The binder in this thread covers a patch of the target built mostly from helices. Leu72, Leu76, Leu104 and Leu105 give it a greasy core, and Leu107 sits in a loop beside them. Polar Ser69, Ser70 and Gln73 lie next to that core. Arg77, Arg80, Arg84 and Arg100 make parts of the surroundings strongly basic, while the loop residues Glu35 and Glu65 add a smaller acidic area near Tyr66. The target is an anti-sigma factor antagonist from Amycolatopsis, and the sequence used may be just one domain of it.

Target sequence: MTTDAARPRQRFSGDGWSLDSSEDGDLGVYTLRGEFDFAVSARLADLVPANPGAARIVVDMTGVEYCDSSCLQVLLRLARQVHRAGGRFAVVTTAPAVTRPIELLGLGDAMPVHPTLEAARSSWGGA

The starting binder is an 89-residue minibinder, a small helical protein:

Starting binder: SKEKIREIRKAFVNNIDVSPEGFEKLVKKILKEFELGSKELLEILLNTLIDNLFGPIADALEEEGDEEGAEEVKEKKKEYKEVIKRVLQ

Predicted starting complex, target first:
């Protein structure tokens, strides 16, 4: 039995971008929309969970219109930090602007990409 | 021409291929479809786009201690830059 309330949803935004932090069951979900250049990508570094070893993190990039290498670099570092601690990290998107660079650069093991939140959740299954 | 550069960046980002052969086709298509004024200017632009994509990721991999991953990214970067040079000569 737990008496803890679900964490409130948090939102950050600026010119042409937004970031929502929420939960979907046992998943921490960060929903990104718009364009993520160098300056905006620094805000992604704040996604480090308080307990990365217990974290299950999804970065939903289905609404991302632009993500340069700075964006990918920050996500890679976050993914590695979470995985190193024993947590789980995945990206949700079908956008070629995200999927092609990840595949090209061989980042799929560090940053598994799934087309939907449900697919990401299933990839971590009970096994 | 600033608008052409932006369109080339979009075509690059949305269509960069995971194989050098597919990338060569993309470079040839960009060359044919975009009249940027000179091949030299297009070569500089495409090399800059490649450097900006591959470099930071190789750096991040090195900082995380993944030297083999970083080397693979650097080798692929070199391969793609050679495609640009070959197509635009």
């Amino acid at each position: 039995m737990t008496t803890d309330a679900a964490r409130p949803r948090q939102r950050f935004s600026g010119d042409g971008w937004s970031l929502d932090s929420s939960e979907d069951g046992d998943l921490g979900v960060y929903t990104l929309r718009g364009e993520f250049d160098f300056a905006v990508s620094a805000r992604l570094a704040d996604l480090v969970p308080a307990n990365p070893g217990a974290a299950r993190i999804v970065v939903d990039m289905t609404g991302v219109e632009y993500c340069d290498s700075s964006c990918l670099q920050v996500l890679l570092r976050l993914a590695r930090q979470v995985h190193r601690a024993g947590g789980r990290f995945a990206v949700v998107t079908t956008a070629p602007a995200v999927t092609r660079p990840i595949e090209l650069l061989g980042l799929g093991d560090a940053m598994p990409v799934h087309p939907t939140l449900e697919a990401a959740r299933s990839s971590w299954g009970g096994a | 021409s600033k608008e052409k550069i932006r369109e080339i960046r979009k075509a690059f980002v949305n269509n960069i291929d995971v194989s050098p052969e597919g990338f060569e086709k993309l470079v040839k298509k960009i060359l044919k479809e975009f009249e940027l004024g000179s091949k030299e200017l297009l070569e500089i632009l495409l090399n800059t786009l490649i450097d900006n994509l591959f470099g930071p990721i190789a750096d991040a991999l090195e900082e995380e201690g993944d030297e083999e991953g970083a080397e693979e990214v650097k080798e692929k970067k070199k391969e793609y830059k050679e495609v640009i040079k070959r197509v635009l000569q």

Everything here, structures and outcomes alike, comes from computer prediction; nobody has measured binding in the lab.

In the starting model, binder helix 3 does much of the work. Leu53, Phe54, Pro56, Ile57, Ala60 and Leu61 lie along the target's Ser69 to Leu76 stretch and its leucines at 104, 105 and 107. Binder Glu63, Glu64 and Asp66 pair with target Arg77, Arg84 and Arg80. Helix 1 and the loop after it reach Ala97, Arg100, Glu103 and Leu104, and helix 4 adds Lys76 and Tyr80 against Leu104. Each mutant below is compared with the working design, meaning the best one so far.

The first mutant carries one swap in binder helix 4, K76F. It is predicted to be damaging, with weaker binding than the working design, which stays as it is. Lys76 lies against target Leu104, and its side chain also hydrogen-bonds to that residue's backbone. Phe76 has no reliably modelled position. A likely reason is that phenylalanine, having no polar group on its side chain, cannot replace that hydrogen bond.

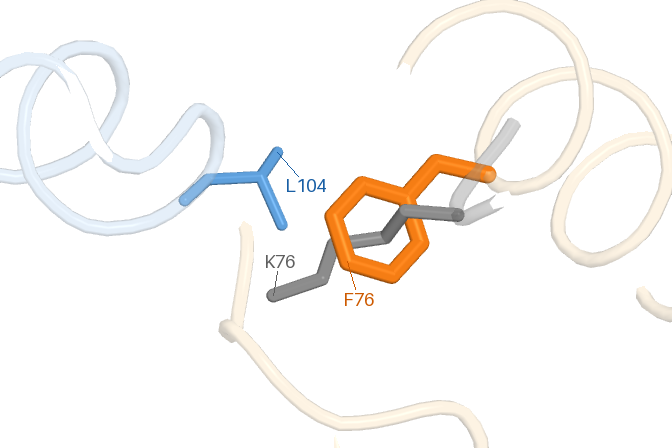
Close-up of K76F, with the old side chain gray, the new one orange and target residue Leu104 blue. The close-ups each come from a single predicted structure, whose polar contacts are dashed; the text follows the consensus of the predictions, so the two can differ.

Next comes A60L, in the middle of binder helix 3. This swap is predicted to be advantageous: modelled binding is stronger, and the mutant becomes the working design. Ala60 touches only target Gln73, whereas Leu60 reaches Gln73, Leu76 and Arg77. The larger nonpolar side chain probably helps by covering more of the surface. Binder Asp17 also gains a salt bridge with target Arg100, while Pro56 loses its backbone hydrogen bond to Gln73.

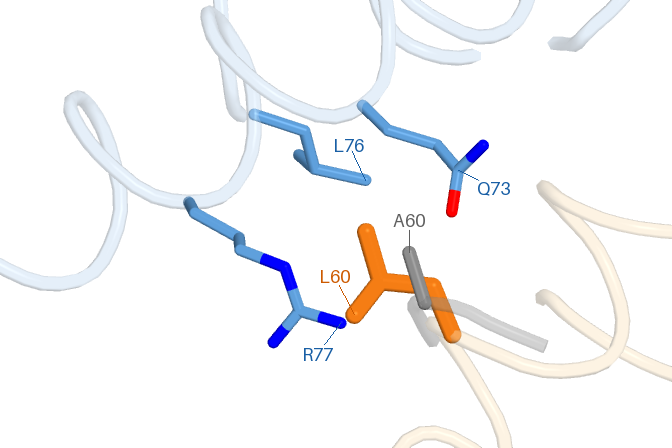
Close-up of A60L, showing target residues Gln73, Leu76 and Arg77.

The next mutant combines L61V in helix 3 with K76Q and Y80W in helix 4. Together they are predicted to be badly damaging, and the working design is kept. Before the change, Leu61 packs against target Leu107, while Lys76 and Tyr80 both rest on Leu104. None of the three replacements is placed with confidence, so the model can't say which swap does the harm. Valine is smaller than leucine, which may cost some contact at position 61.

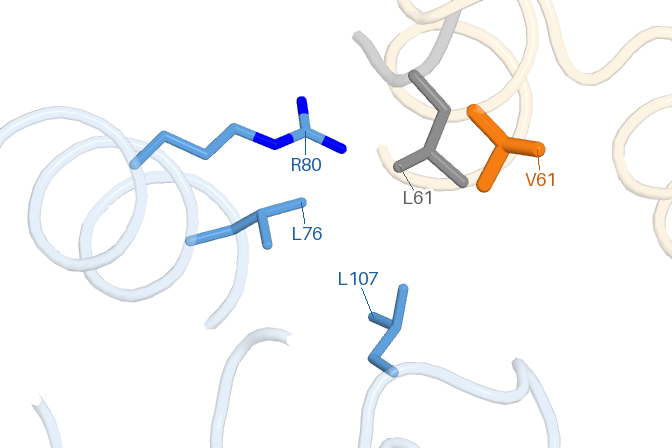
Close-up of L61V, showing target residues Leu76, Arg80 and Leu107.

R6S, N52S and L53F are tried together, the first in helix 1 and the others in helix 3. Predicted binding is weaker, so this mutant isn't carried forward. Position 6 has no steady contact with the target either way, and position 52 keeps its backbone hydrogen bond to target Ser69. Phe53 actually touches more than Leu53 did, adding Pro101 and Leu104 to Leu105. The salt bridge between binder Asp17 and target Arg100 disappears, which may contribute, but the trio can't be separated.

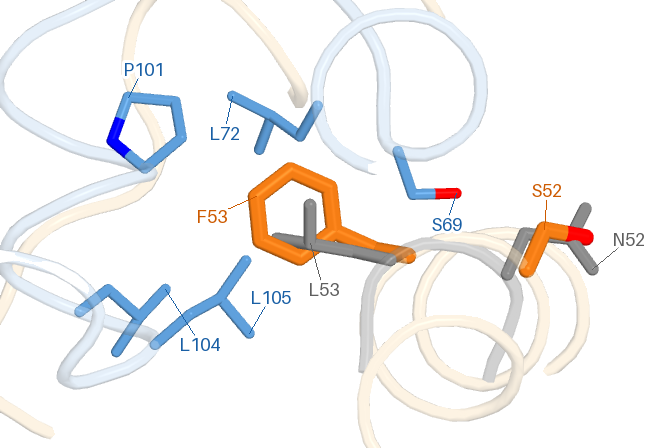
Close-up of N52S and L53F, showing target residues Ser69, Leu72, Pro101, Leu104 and Leu105.

Two helix 3 positions change in the next mutant, P56F and L60I. The pair is predicted to be severely damaging, and the working design stays. Pro56 makes only light contact with target Ser69 and Gln73 at this stage, while Leu60 covers Gln73, Leu76 and Arg77. Neither new side chain has a dependable modelled position. Phenylalanine is much bulkier than proline and may not fit at 56, though isoleucine at 60 could share the blame.

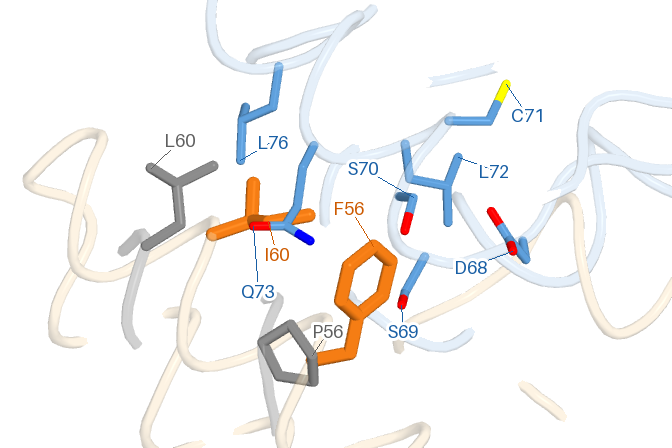
Close-up of P56F and L60I, with the mutant laid onto the earlier design's pose and target residues Asp68, Ser69, Ser70, Cys71, Leu72, Gln73 and Leu76 shown.

Now P56L, I57V and E64D, all in helix 3. As a set they are predicted to be highly damaging, so the working design is unchanged. Leu56 has the same slight contact with target Ser69 and Gln73 that Pro56 had. Val57 keeps Leu105 but gives up Gln73 and Leu107, which fits its smaller side chain. Asp64 pairs with Arg80 instead of Arg84, Leu60 picks up Arg80, and the Asp17 salt bridge with Arg100 is lost. No single swap can be held responsible.

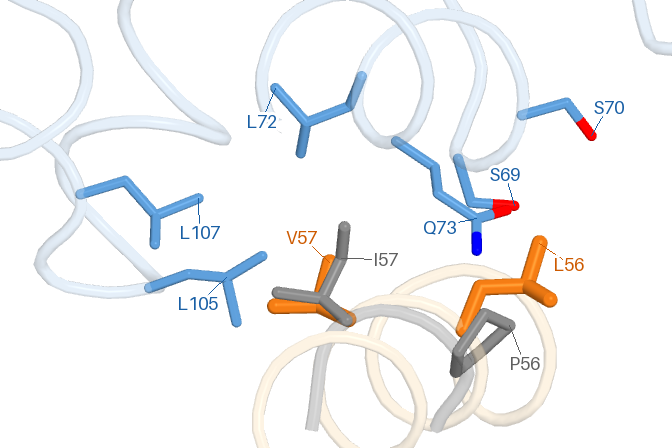
Close-up of P56L and I57V, showing target residues Ser69, Ser70, Leu72, Gln73, Leu105 and Leu107.

K10A in helix 1 is joined by E64D in helix 3 and D66S in the loop that follows. The mutant is predicted to bind far more weakly, and it is dropped. All three original residues form salt bridges: Lys10 with target Glu35, Glu64 with Arg84 and Asp66 with Arg80. The new residues have no confident placement. Alanine and serine carry no charge, so losing attraction at 10 and 66 is a reasonable suspicion.

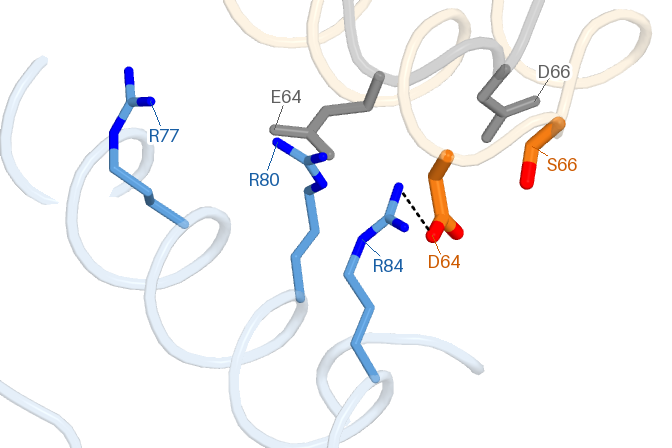
Close-up of E64D and D66S, showing target residues Arg77, Arg80 and Arg84.

A single swap follows, F54W in helix 3. It is predicted to be very damaging, leaving the working design in place. Phe54 packs on target Leu104 and Leu105, in the greasy part of the patch, while the position of Trp54 can't be trusted. Both residues are aromatic, but tryptophan is larger and may be too big for the space.

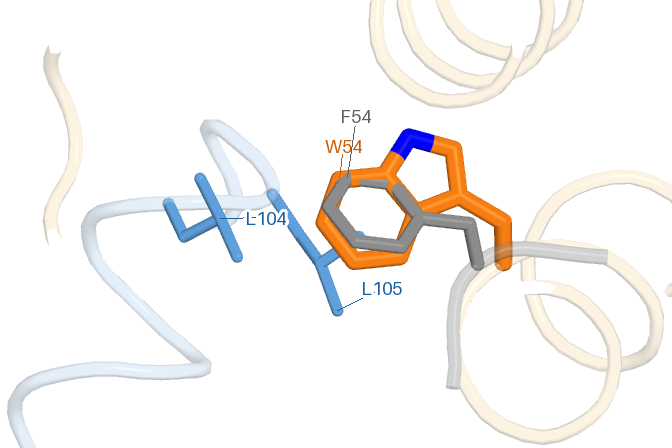
Close-up of F54W, showing target residues Leu104 and Leu105.

V13L in helix 1 is paired with V18M in the loop after it. Predicted binding is much weaker, and the working design holds. Val13 sits against target Tyr66, and Val18 against Glu103 and Leu104. Neither replacement is modelled reliably. Both new side chains are longer than valine, so crowding is possible, but the pair doesn't show at which position.

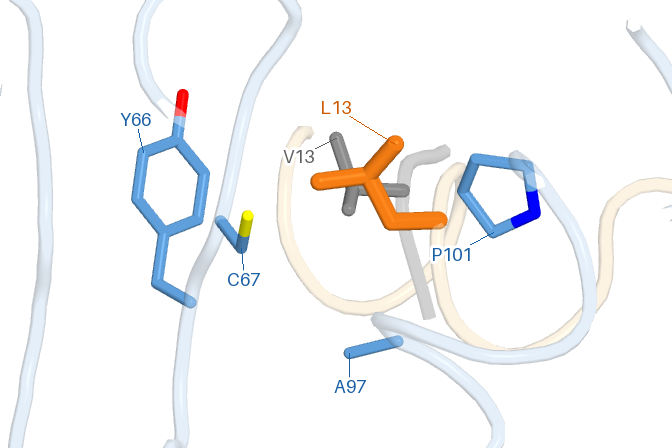
Close-up of V13L, showing target residues Tyr66, Cys67, Ala97 and Pro101.

The next mutant has K10H in helix 1 and L53A in helix 3. The combination is predicted to be advantageous, and it becomes the working design. His10 exchanges lysine's salt bridge with target Glu35 for a hydrogen bond, and it also touches Glu65. Ala53 gives up Leu105 but forms a backbone hydrogen bond to Ser69. Around them, Asn52 gains a backbone pairing with Ser69, Pro56 packs on Ser69, and the Asn14 side chain bonds to the backbone of Ala97. Salt bridges from Asp17 to Arg100 and Glu64 to Arg84 are lost. The smaller residue at 53 may allow a closer approach near Ser69, though neither swap is tested alone.

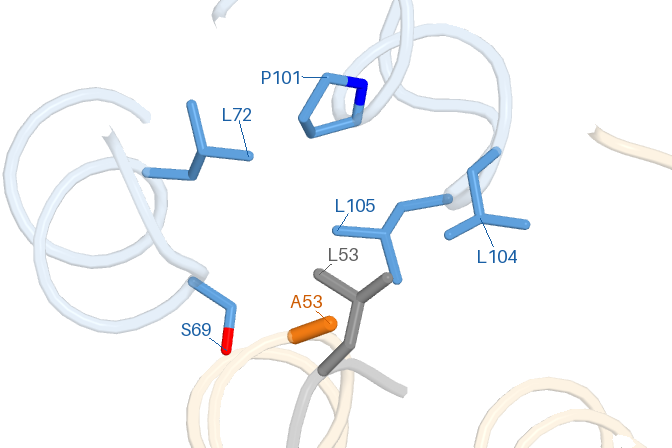
Close-up of L53A, showing target residues Ser69, Leu72, Pro101, Leu104 and Leu105.

V18P changes one loop residue. Binding is predicted to be weaker, so the swap isn't kept. Val18 packs on target Glu103 and Leu104, but Pro18 holds on to Glu103 alone. The backbone pairing between binder Asn52 and target Ser69 goes too. Less nonpolar contact with Leu104 is a plausible part of the cost.

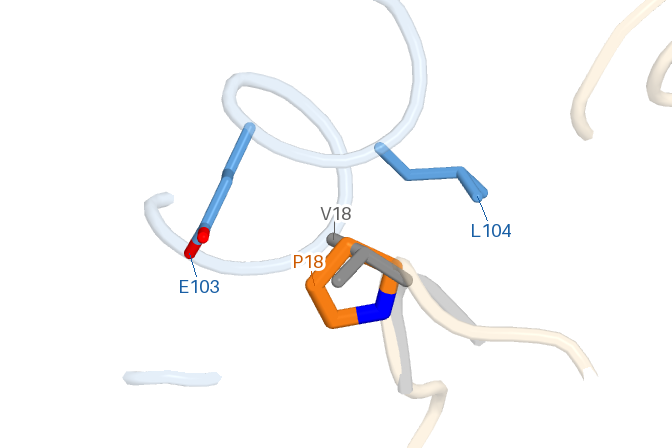
Close-up of V18P, showing target residues Glu103 and Leu104.

Also in that loop, I16V removes just one methylene group. Even so, it is predicted to be severely damaging, and the working design remains. Ile16 packs on target Leu104, and its backbone hydrogen-bonds to Arg100. Val16 still touches both residues but no longer makes that bond. Arg9 lets go of Tyr66, Val18 of Leu104, and Asn52 of its backbone pairing with Ser69. Ile57 gains Leu76 and Glu64 regains Arg84, but these don't make up for it in the prediction. The lost backbone bond probably matters.

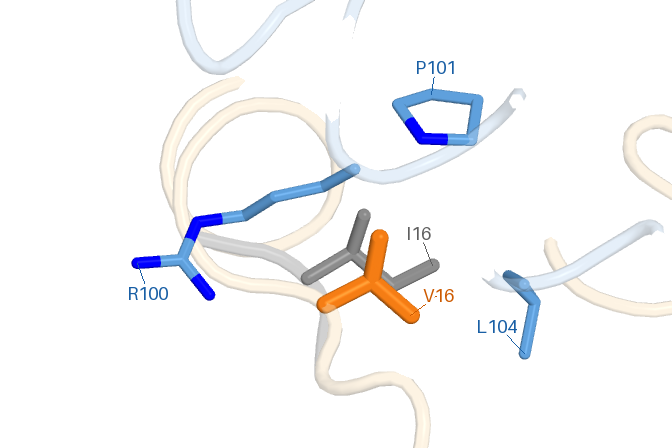
Close-up of I16V, showing target residues Arg100, Pro101 and Leu104.

Back in helix 3, P56K is tested by itself. It is predicted to be strongly damaging, and the working design stays put. Pro56 now packs on target Ser69, Ser70 and Gln73, with a backbone hydrogen bond to Gln73. Lys56 has no confident position. A long, charged side chain seems a poor substitute for a compact nonpolar one here.

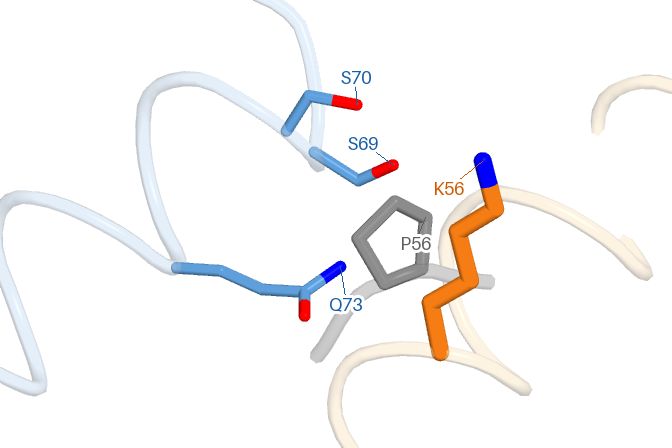
Close-up of P56K, showing target residues Ser69, Ser70 and Gln73.

Helix 1 takes three swaps at once: R6M, V13P and N15I. The mutant is predicted to be very damaging and goes no further. In the working design Arg6 forms salt bridges with target Glu35 and Glu65, Val13 packs on Tyr66 and Ala97, and Asn15 only grazes Arg100. None of the new residues is placed reliably. Proline tends to disrupt the middle of a helix, which makes V13P a natural suspect, but methionine also removes the charge at position 6.

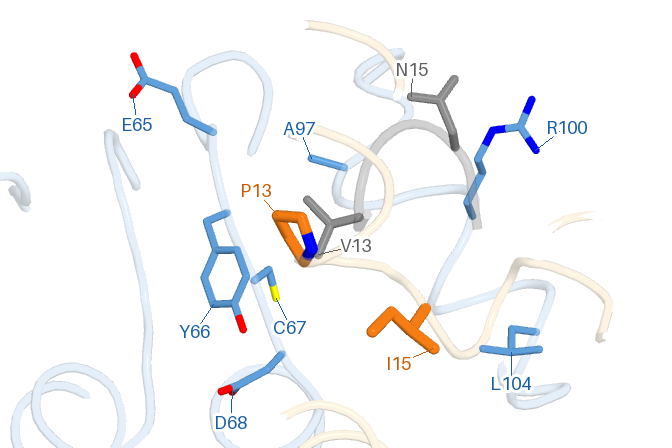
Close-up of V13P and N15I, with the mutant laid onto the earlier design's pose and target residues Glu65, Tyr66, Cys67, Asp68, Ala97, Arg100 and Leu104 shown.

F34H, I57V and V73L spread across a loop, helix 3 and helix 4. Together they are predicted to be highly advantageous, with much stronger binding, and this mutant becomes the working design. Position 34 has no steady target contact before or after. Val57 keeps all of Ile57's neighbors (Ser69, Leu72, Gln73, Leu105 and Leu107) and adds a backbone hydrogen bond to Ser69. Leu73 packs firmly on Leu105, which Val73 hardly reached, as its greater length would allow. Ile16 gains Arg100, while Val18 loses Leu104. How much each swap contributes is unknown.

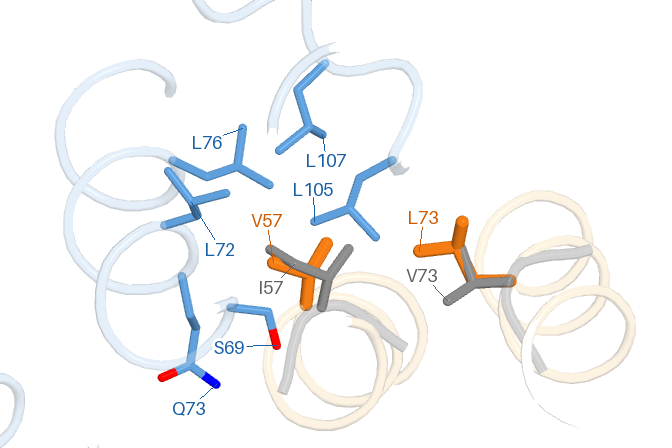
Close-up of I57V and V73L, showing target residues Ser69, Leu72, Gln73, Leu76, Leu105 and Leu107.

The next mutant has N14T in helix 1 with A53F and E64S in helix 3. It is predicted to be severely damaging, and the working design is retained. Thr14 loses the side-chain hydrogen bond to the backbone of target Ala97. Phe53 keeps the backbone bond to Ser69 and gains Pro101, Leu104 and Leu105. Ser64 has only a hydrogen bond to Arg80 where Glu64 had a salt bridge, a weaker attraction in general. Elsewhere, Val18 gains Leu104, Ile16 loses Arg100 and Asn52 loses Asp68. The extra contacts at 53 don't rescue the set.

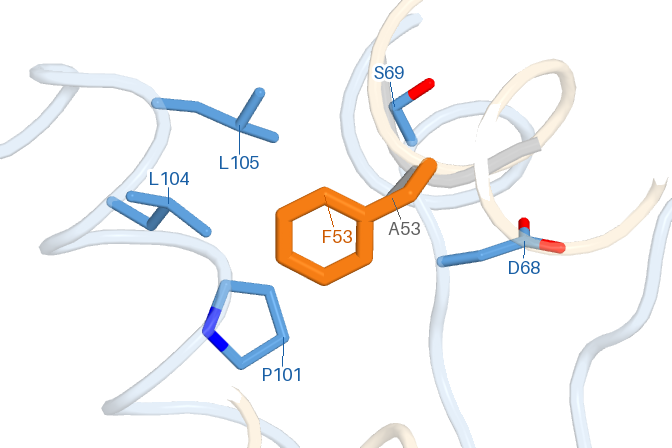
Close-up of A53F, showing target residues Asp68, Ser69, Pro101, Leu104 and Leu105.

F54W gets a second look, this time in the improved background. Again it is predicted to be very damaging, and the working design is unchanged. Trp54 is now modelled clearly and packs on target Leu104 and Leu105, exactly as Phe54 does. The listed contacts therefore don't explain the loss.

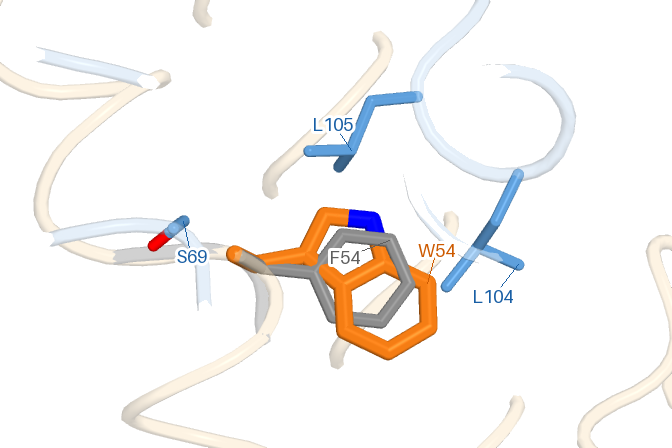
Close-up of F54W in the later working design, showing target residues Ser69, Leu104 and Leu105.

H10E in helix 1, P56I in helix 3 and K85R in helix 4 come as a set. Predicted binding is far weaker, and the working design is kept. His10 hydrogen-bonds to and packs on target Glu35, Pro56 contacts Ser69, Ser70 and Gln73, and Lys85 has no steady contact. All three replacements lack a confident position. Glutamate near Glu35 would put two negative charges together, a likely problem, though P56I may hurt as well.

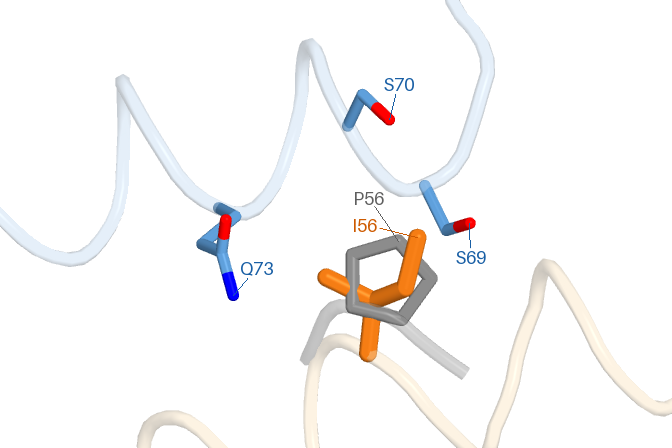
Close-up of P56I, showing target residues Ser69, Ser70 and Gln73.

The last mutant combines V13Y in helix 1 with F54M and E64R in helix 3. It is predicted to be severely damaging, so the working design stands. Tyr13 keeps target Tyr66 but trades Ala97 for Asp68. Met54 still packs on Leu104 and Leu105. Arg64 lies against Arg80, where like charges should repel, in place of a salt bridge. Arg9 gains a salt bridge with Glu35 and a hydrogen bond to Tyr66, and Val18 gains Leu104, while Val57 loses Gln73. Those gains evidently don't compensate, and the three swaps can't be ranked.

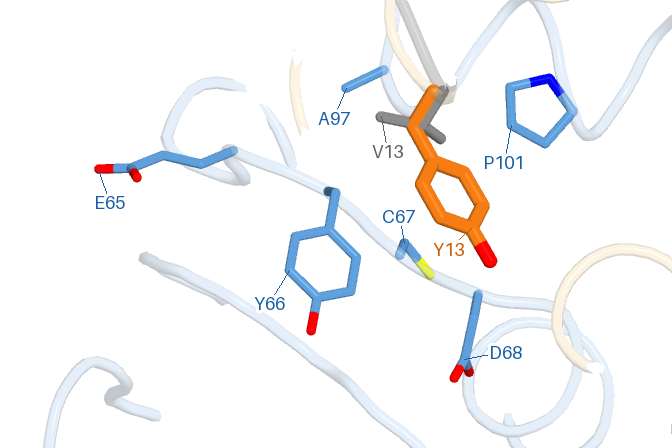
Close-up of V13Y, showing target residues Glu65, Tyr66, Cys67, Asp68, Ala97 and Pro101.

The best design overall is therefore the one that took on F34H, I57V and V73L, on top of A60L, K10H and L53A. It is predicted to bind far more strongly than the starting binder, and its modelled interface is confident.

Final binder: SKEKIREIRHAFVNNIDVSPEGFEKLVKKILKEHELGSKELLEILLNTLIDNAFGPVADLLEEEGDEEGAEELKEKKKEYKEVIKRVLQ

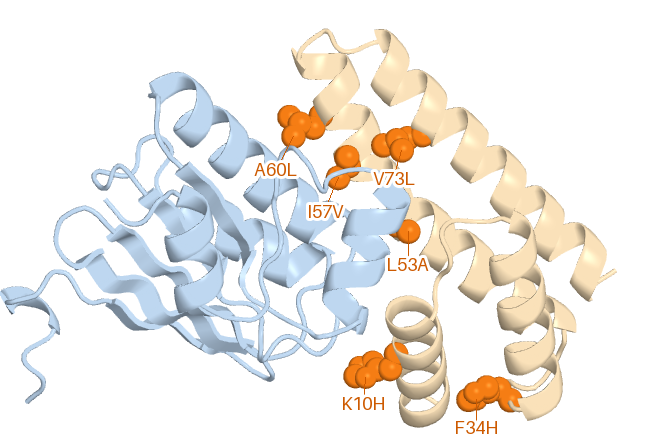
The whole final complex, with the target pale blue, the binder pale orange and the side chains that differ from the start shown as orange spheres.

So what does this target want from a binder, as far as the predictions go? In helix 3, they favor phenylalanine at 54 against Leu104 and Leu105: tryptophan fails alone in two backgrounds, and methionine fails in company. They favor proline at 56, beside Ser69, Ser70 and Gln73. Lysine fails there alone, and phenylalanine, leucine and isoleucine all sit in losing combinations. Leucine at 60 is the clearest gain, since A60L is tested by itself. Alanine at 53 appears in a winning pair, while phenylalanine there loses twice in mixed sets despite touching more of the target. Valine at 57 depends on its surroundings, losing in one set and winning in another.

In the loop after helix 1, keep isoleucine at 16 and valine at 18; I16V and V18P each do harm alone. Valine at 13 looks worth keeping near Tyr66 and Ala97, although leucine, proline and tyrosine were tried only alongside other swaps. In helix 4, lysine at 76 suits the backbone of Leu104 better than phenylalanine does, and leucine at 73 is a promising partner for Leu105.

Charge should complement the target. Acidic residues at 63 and 64 face Arg77 and Arg80, and every set that alters Glu64 loses, though never in isolation. Near Glu35 and Glu65, arginine at 6 and histidine at 10 look suitable, and an acidic residue at 10 looks risky. Above all, avoid judging a swap by contact count alone: Phe53 adds contacts in sets that lose, and Trp54 matches Phe54's contacts yet is predicted to bind far more weakly.